How does a helical protein grip a surface made mostly of loops? This site on glutaredoxin arsenate reductase mixes exposed backbone with arginine, histidine and a few nonpolar side chains, so a binder must compete with water for polar groups while covering what greasy surface it can.

The target: MQPKTRVLFLCTGNSCRSQMAEGFARALRPHDIEAFSAGVVRHGLNPLAVRTMAEAGVDISGQASKTVEELPMQEFDVIVTLCGHANENCPYFPGKARRVHAGFDDPPALARDARTEEEALGHYRRVRDEIKAFVLGFPGASAGGGGTD

The starting minibinder, 66 residues long: DNERRLENYREDFEFYIEIMARLGDGELQERFYRLYEEFKSADPDDADEIYARLWLEWDDYFERNQ

The binder's first and third helices face the target. Each variant is made from the incumbent, the best design so far, and compared with it. All structures and effects on binding here are computed judgments of a modelled interface, not measurements.

## Ser41Lys

Binder Ser41, in helix 2, has no steady contact with the target. Assume Ser41Lys is introduced. Is binding predicted to drop?

Prediction: No, it should stay about level. Lysine finds no lasting partner either, which probably explains the indifference. The starting design remains the incumbent.

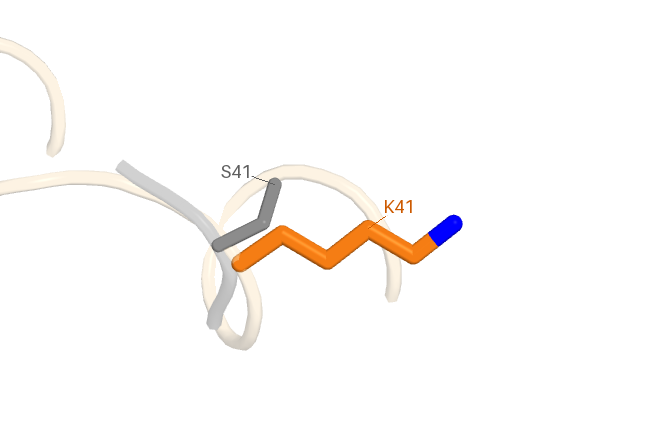
Ser41Lys, with the old side chain gray and the new one orange; target residues, blue in close-ups, are too distant to appear here. Here and below, any dashes link polar atoms that lie close in one sampled model; a bond that most other predictions lack is treated as absent in the text.

## Phe15Asn and Trp55Tyr

In binder helix 1, Phe15 rests on target Arg42. In helix 3, Trp55 covers target Ser15, His43, Gly44, Asn46, Pro47 and Pro108, hydrogen bonding to the His43 and Gly44 backbone. Is the Phe15Asn, Trp55Tyr variant worse at binding than the incumbent?

Prediction: No, they are comparable, and the incumbent stays. Asn15 only grazes Arg42. Tyr55 lies along target His43 through Pro47 and hydrogen bonds to Asn46. Binder Trp58 gains a bond to the His43 backbone, while binder Asp59 stops packing against that histidine. Gains and losses may cancel.

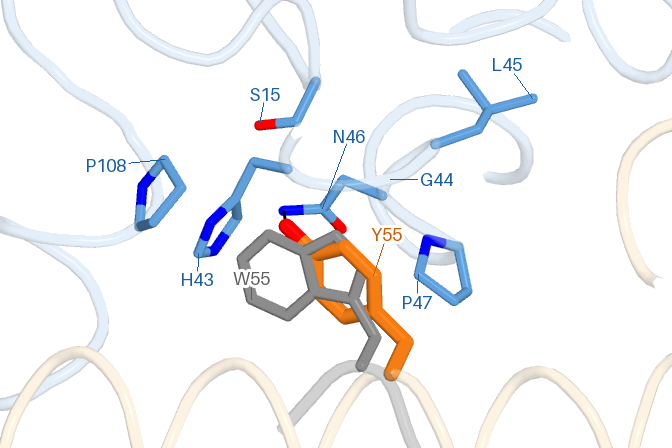
Trp55Tyr beside target Ser15, His43 through Pro47, and Pro108.

## Tyr33Asp and Ala52Glu

Binder Tyr33, in helix 2, makes no consistent target contact, while Ala52, in helix 3, touches target Pro47. Will the target be bound less tightly after Tyr33Asp and Ala52Glu?

Prediction: Yes, less tightly. Asp33 stays out of the interface and Glu52 still meets Pro47. A charge may suit that nonpolar ring poorly, or losing Tyr33 may unsettle the binder's fold.

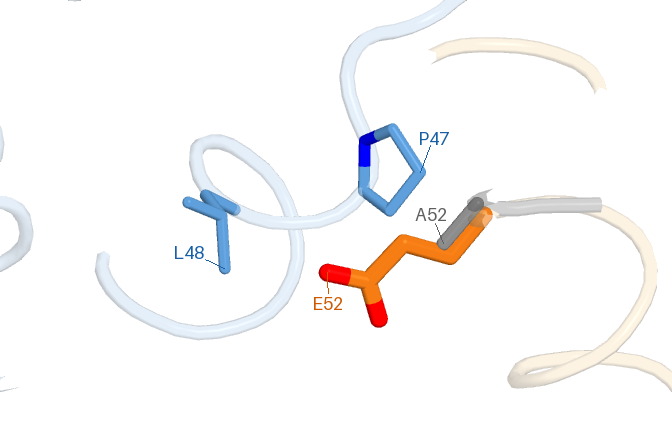
Ala52Glu beside target Pro47 and Leu48.

## Tyr51Glu and Phe62Leu

On binder helix 3, Tyr51 brushes target Gly44, Leu45 and Pro47, and Phe62 leans on target Val41 and His43. Would Tyr51Glu with Phe62Leu hurt the binder's grip?

Prediction: Yes, it would weaken binding greatly. No reliable bound arrangement emerges. Removing both aromatic rings may cost too much coverage of the loop, though neither mutation can be singled out.

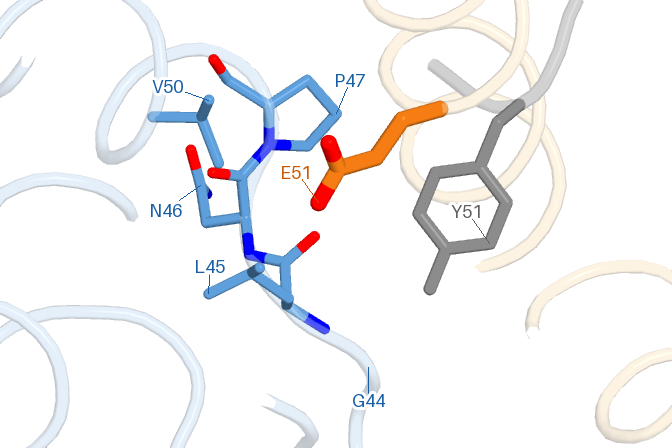
Tyr51Glu, overlaid on the earlier design's pose, with target Gly44 through Pro47 and Val50.

## Asp12Tyr and Trp58Gln

Binder Asp12, in helix 1, forms a salt bridge with target Arg42, and Trp58, in helix 3, sits against target His43. Should we expect Asp12Tyr with Trp58Gln to boost binding?

Prediction: No, expect a steep decline. The binder's placement becomes too uncertain to read contacts from. The variant gives up both a charge pair and a broad ring, and either loss could be responsible.

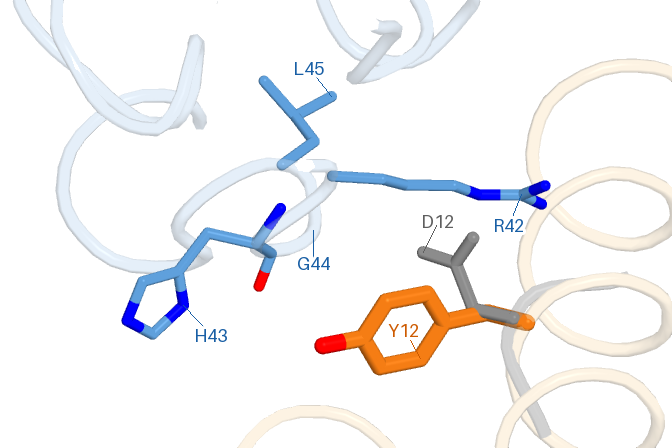
Asp12Tyr, overlaid on the earlier design's pose, with target Arg42 through Leu45.

## Glu11Gln and Tyr51Phe

Binder Glu11, in helix 1, scarcely reaches target Arg42, and binder Tyr51 only skims the loop. Assume Glu11Gln and Tyr51Phe are introduced. Is binding predicted to drop?

Prediction: Yes, sharply. These conservative mutations remove just a charge and a hydroxyl, yet leave no convincing complex. The light original contacts do not explain so large an effect.

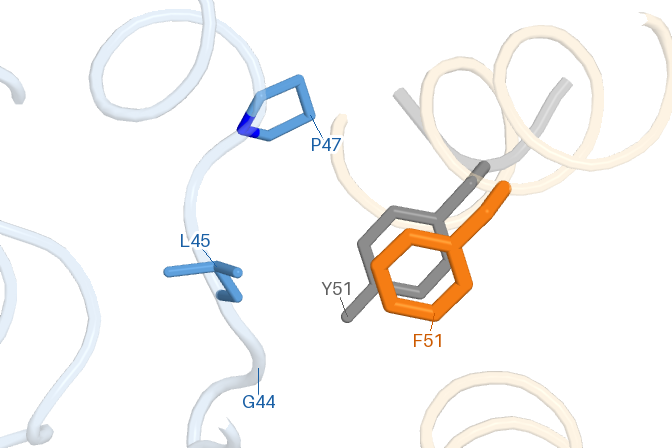
Tyr51Phe beside target Gly44, Leu45 and Pro47.

## Arg4Lys and Asp59Arg

Binder Arg4, in helix 1, touches target Gly62. Binder Asp59, in helix 3, packs and hydrogen bonds with target His43 and forms a salt bridge with target Arg112. Is the Arg4Lys, Asp59Arg variant a worse binder than the incumbent?

Prediction: Yes, far worse, with no dependable docking. Repulsion between the new arginine and target Arg112 is a plausible cause, although Arg4Lys may contribute.

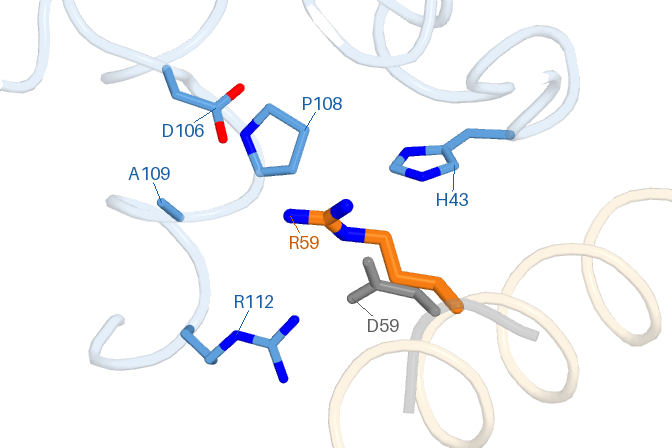
Asp59Arg beside target His43, Asp106, Pro108, Ala109 and Arg112.

## Asp12Thr and Phe62Tyr

Binder Asp12 pairs with target Arg42, while binder Phe62 contacts target Val41 and His43. Suppose Asp12Thr and Phe62Tyr are made. Is binding predicted to fall?

Prediction: Yes, a long way. The binder has no well-defined position on the target. Threonine cannot replace the salt bridge, a loss shared with the Asp12Tyr variant, so suspicion falls on position 12 without proof.

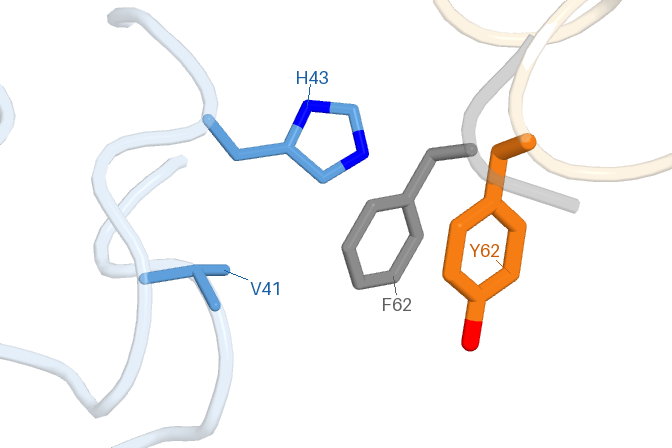
Phe62Tyr, overlaid on the earlier design's pose, with target Val41 and His43.

## Ala52Pro

Binder Ala52 presents a small methyl group to target Pro47. Is the Ala52Pro variant worse at binding than the incumbent?

Prediction: Yes, worse. The new proline keeps that contact, but binder Asp59 no longer packs against target His43. Proline lacks the backbone NH that helices rely on, so it may distort helix 3.

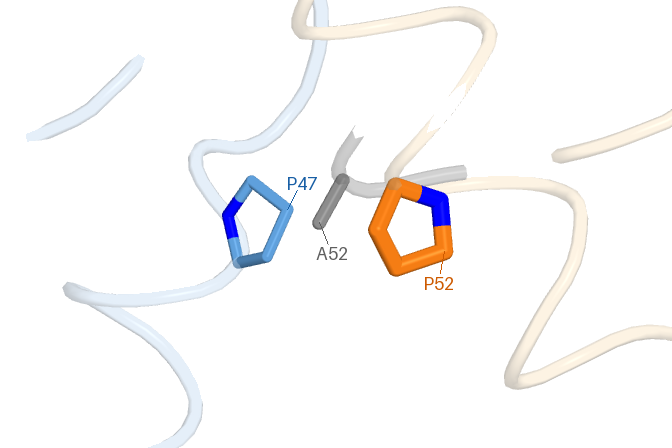
Ala52Pro beside target Pro47.

## Arg4Tyr and Phe15Glu

Binder Arg4 lies against target Gly62, and binder Phe15 against target Arg42. Will the target be held less tightly after Arg4Tyr and Phe15Glu?

Prediction: Yes, less tightly. Tyr4 hardly reaches Gly62, while Glu15 makes a salt bridge with Arg42. That arginine already has an acidic partner in the incumbent, so another may not repay the lost packing.

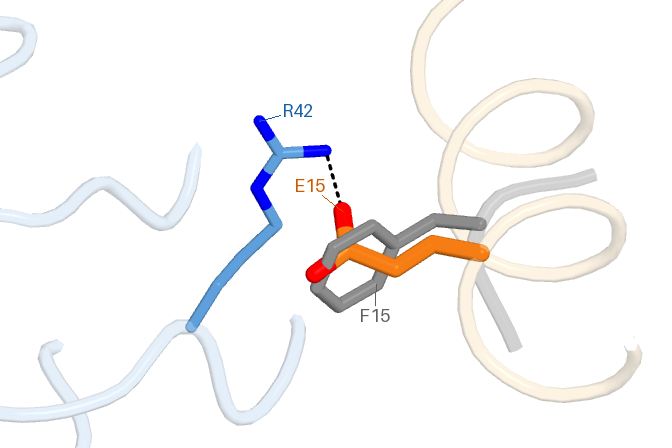
Phe15Glu beside target Arg42.

## Arg5Glu and Tyr16His

On binder helix 1, Arg5 contacts target Ser61, and Tyr16 hydrogen bonds to the backbone of target Arg42, His43 and Gly44. Would Arg5Glu with Tyr16His loosen the grip?

Prediction: Yes, severely. No trustworthy binding geometry is found. Histidine may be too small or polar for this spot, but the charge reversal at position 5 could also matter.

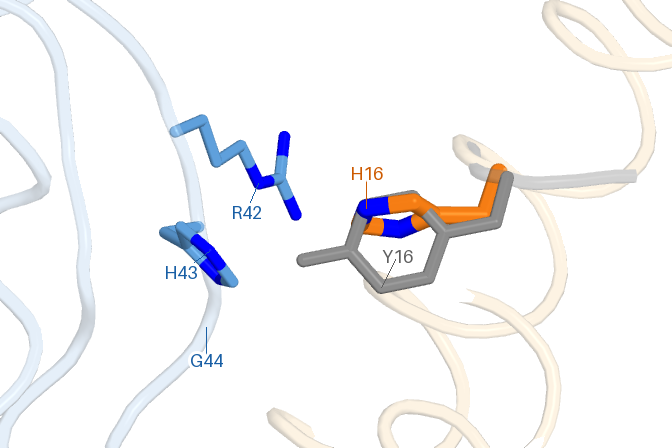
Tyr16His, overlaid on the earlier design's pose, with target Arg42, His43 and Gly44.

## Glu11Ala and Phe62Tyr

Binder Glu11 is at the fringe of target Arg42, and binder Phe62 rests on target Val41 and His43. Should we expect Glu11Ala with Phe62Tyr to boost binding?

Prediction: Yes, a boost is likely, and this variant becomes the incumbent. Ala11 remains marginal, and Tyr62 packs against His43 alone. Binder Trp58 gains a hydrogen bond to His43, while binder Asp59 loses its packing there. Alanine may steady helix 1, or tyrosine may improve the fit around the histidine. Either way, Asp12Thr now looks more responsible for the earlier decline alongside Phe62Tyr.

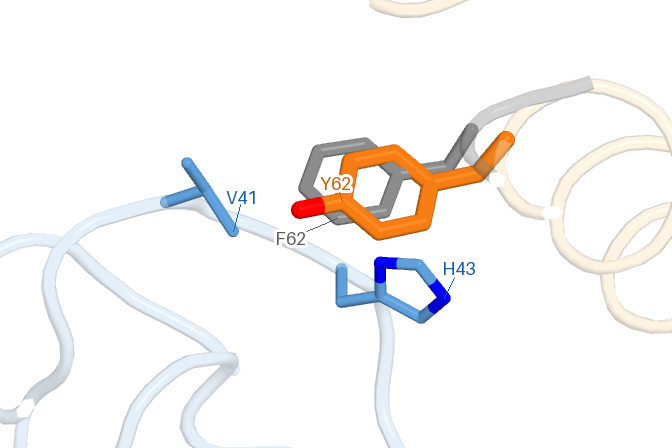
Phe62Tyr beside target Val41 and His43.

## Arg4Ala and Tyr51Arg

In the new incumbent, binder Tyr51 hydrogen bonds to the backbone of target Leu45, and binder Arg4 still touches target Gly62. Assume Arg4Ala and Tyr51Arg are introduced. Is binding predicted to drop?

Prediction: Yes, drastically, and the complex is left unresolved. Every variant replacing Tyr51 fares this way, suggesting that its ring and hydroxyl matter, though each carries a second mutation.

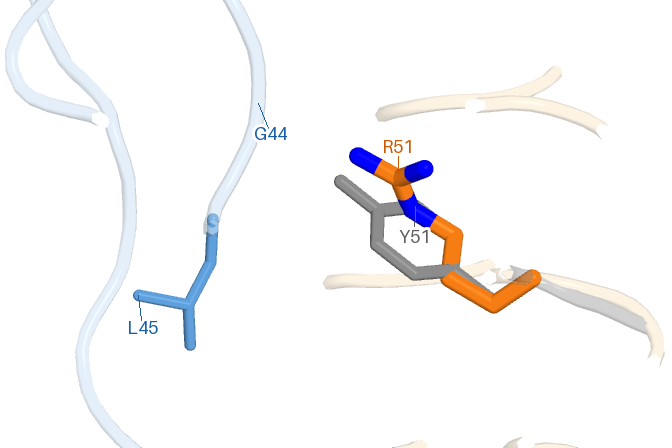
Tyr51Arg, overlaid on the earlier design's pose, with target Gly44 and Leu45.

## Tyr16Phe

Binder Tyr16 hydrogen bonds to the target backbone from Arg42 to Gly44. Is the Tyr16Phe variant worse at binding the target than the incumbent?

Prediction: No, it is better, and the mutation is carried forward. Phe16 gives up those bonds and settles against target His43 and Gly44. Burying a hydroxyl means stripping away its water, and the bonds may not have covered that cost. A plain ring avoids the penalty.

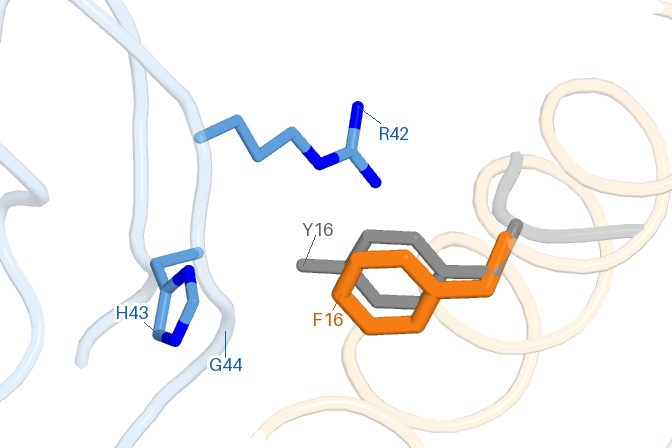
Tyr16Phe beside target Arg42, His43 and Gly44.

## Trp55Tyr

Binder Trp55 now covers target His43, Gly44, Asn46 and Pro47, still bonding to the His43 and Gly44 backbone. Will the target be bound less tightly after Trp55Tyr?

Prediction: Yes, less tightly, so the incumbent stays. Tyr55 adds contact with target Leu45 and trades the backbone bonds for a bond to Asn46. The smaller ring may fill this space less well, depending on its neighbors, since the earlier variant containing it holds level.

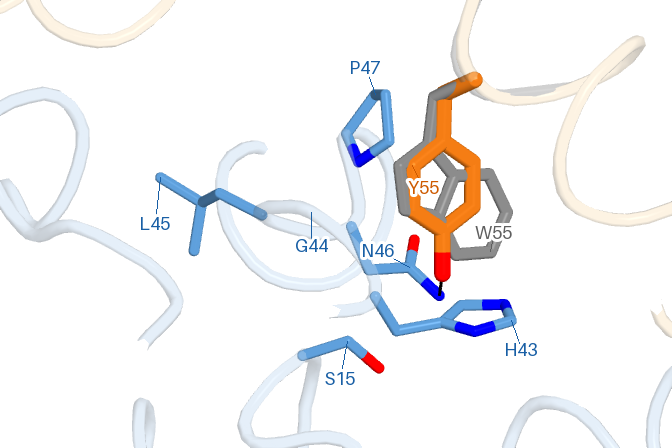
Trp55Tyr beside target Ser15 and His43 through Pro47.

## Ala52Glu

Binder Ala52 still sits against target Pro47. Would Ala52Glu alone hurt the binder's grip?

Prediction: Yes, it would weaken binding greatly, leaving no credible bound structure. This time the effect belongs to glutamate. A longer, charged side chain probably fits poorly against the nonpolar proline, consistent with the decline when it accompanies Tyr33Asp.

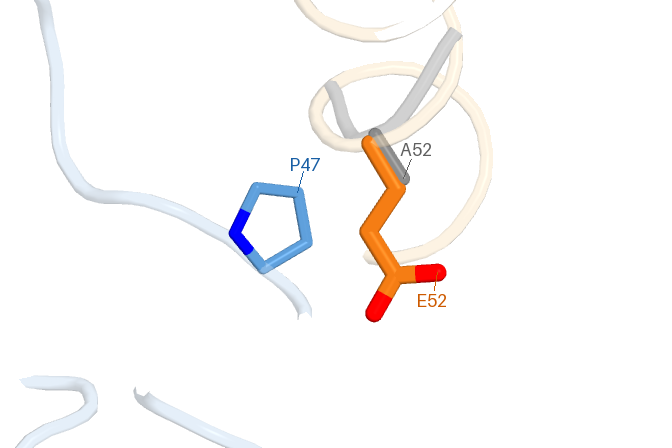
Ala52Glu, overlaid on the earlier design's pose, with target Pro47.

## Trp55Tyr and Leu56Phe

Binder Trp55 spans the target from His43 to Pro47, while its helix 3 neighbor Leu56 has no lasting target contact. Should we expect Trp55Tyr with Leu56Phe to boost binding?

Prediction: Yes, a boost is likely, and both mutations are kept. Phe56 reaches target Pro47 and Leu48. Tyr55 lies against target Ser15 and His43 through Pro47, hydrogen bonding to Ser15 and Asn46. Because Trp55Tyr alone does worse on the same incumbent, Leu56Phe makes the difference, probably by covering more nonpolar surface and helping to seat the tyrosine. Whether it would help beside tryptophan is untested.

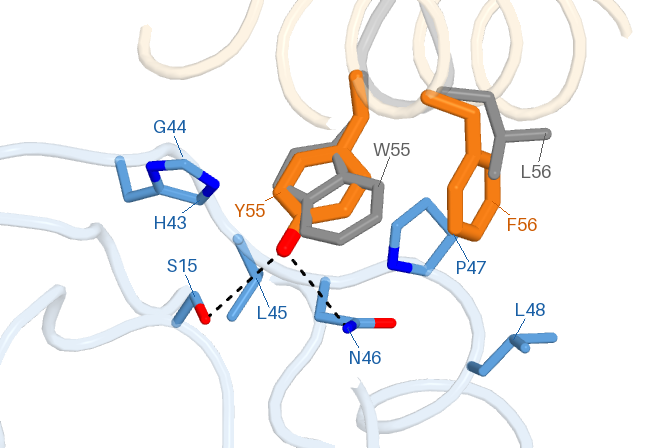
Trp55Tyr and Leu56Phe beside target Ser15 and His43 through Leu48.

## What this target wants

The best design carries Glu11Ala, Tyr16Phe, Trp55Tyr, Leu56Phe and Phe62Tyr. It is predicted to bind far better than the start, with a confidently modelled interface.

Its sequence: DNERRLENYRADFEFFIEIMARLGDGELQERFYRLYEEFKSADPDDADEIYARLYFEWDDYYERNQ

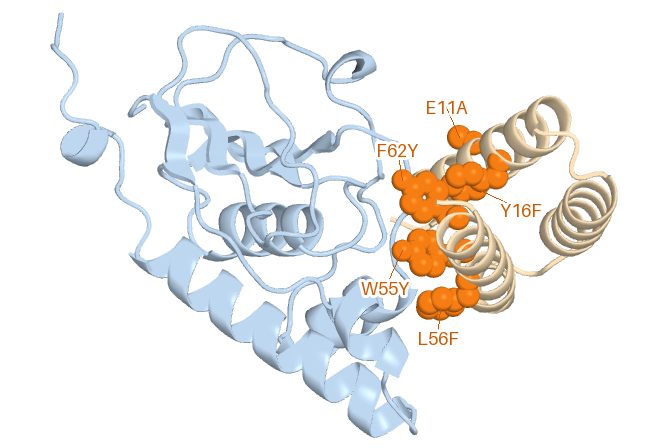
The final complex, with the target pale blue, the binder pale orange and side chains that differ from the start as orange spheres.

The predictions favor aromatic coverage of the target from Arg42 to Leu48. Binder Phe15 meets Arg42, while Phe16, Trp58 and Tyr62 surround target His43, and Phe56 extends onto target Pro47 and Leu48. Hydroxyls need judging individually: phenylalanine is preferred at binder position 16, Tyr51 appears worth keeping, and Tyr55 is favored in company with Phe56.

Around these rings, the favored design keeps acids at binder positions 12, 59 and 63, the first facing target Arg42 and the others target Arg112. Binder Asn8 bonds to the backbone of target Gly62 and Gln63, with binder Arg4 and Arg5 packing nearby. None of these is tested alone.

The predictions argue against glutamate or proline in place of the binder's small Ala52. Less certainly, because the mutations come in pairs, they discourage removing the acid at 12, reversing the charge at 59, putting histidine at 16 or replacing Tyr51.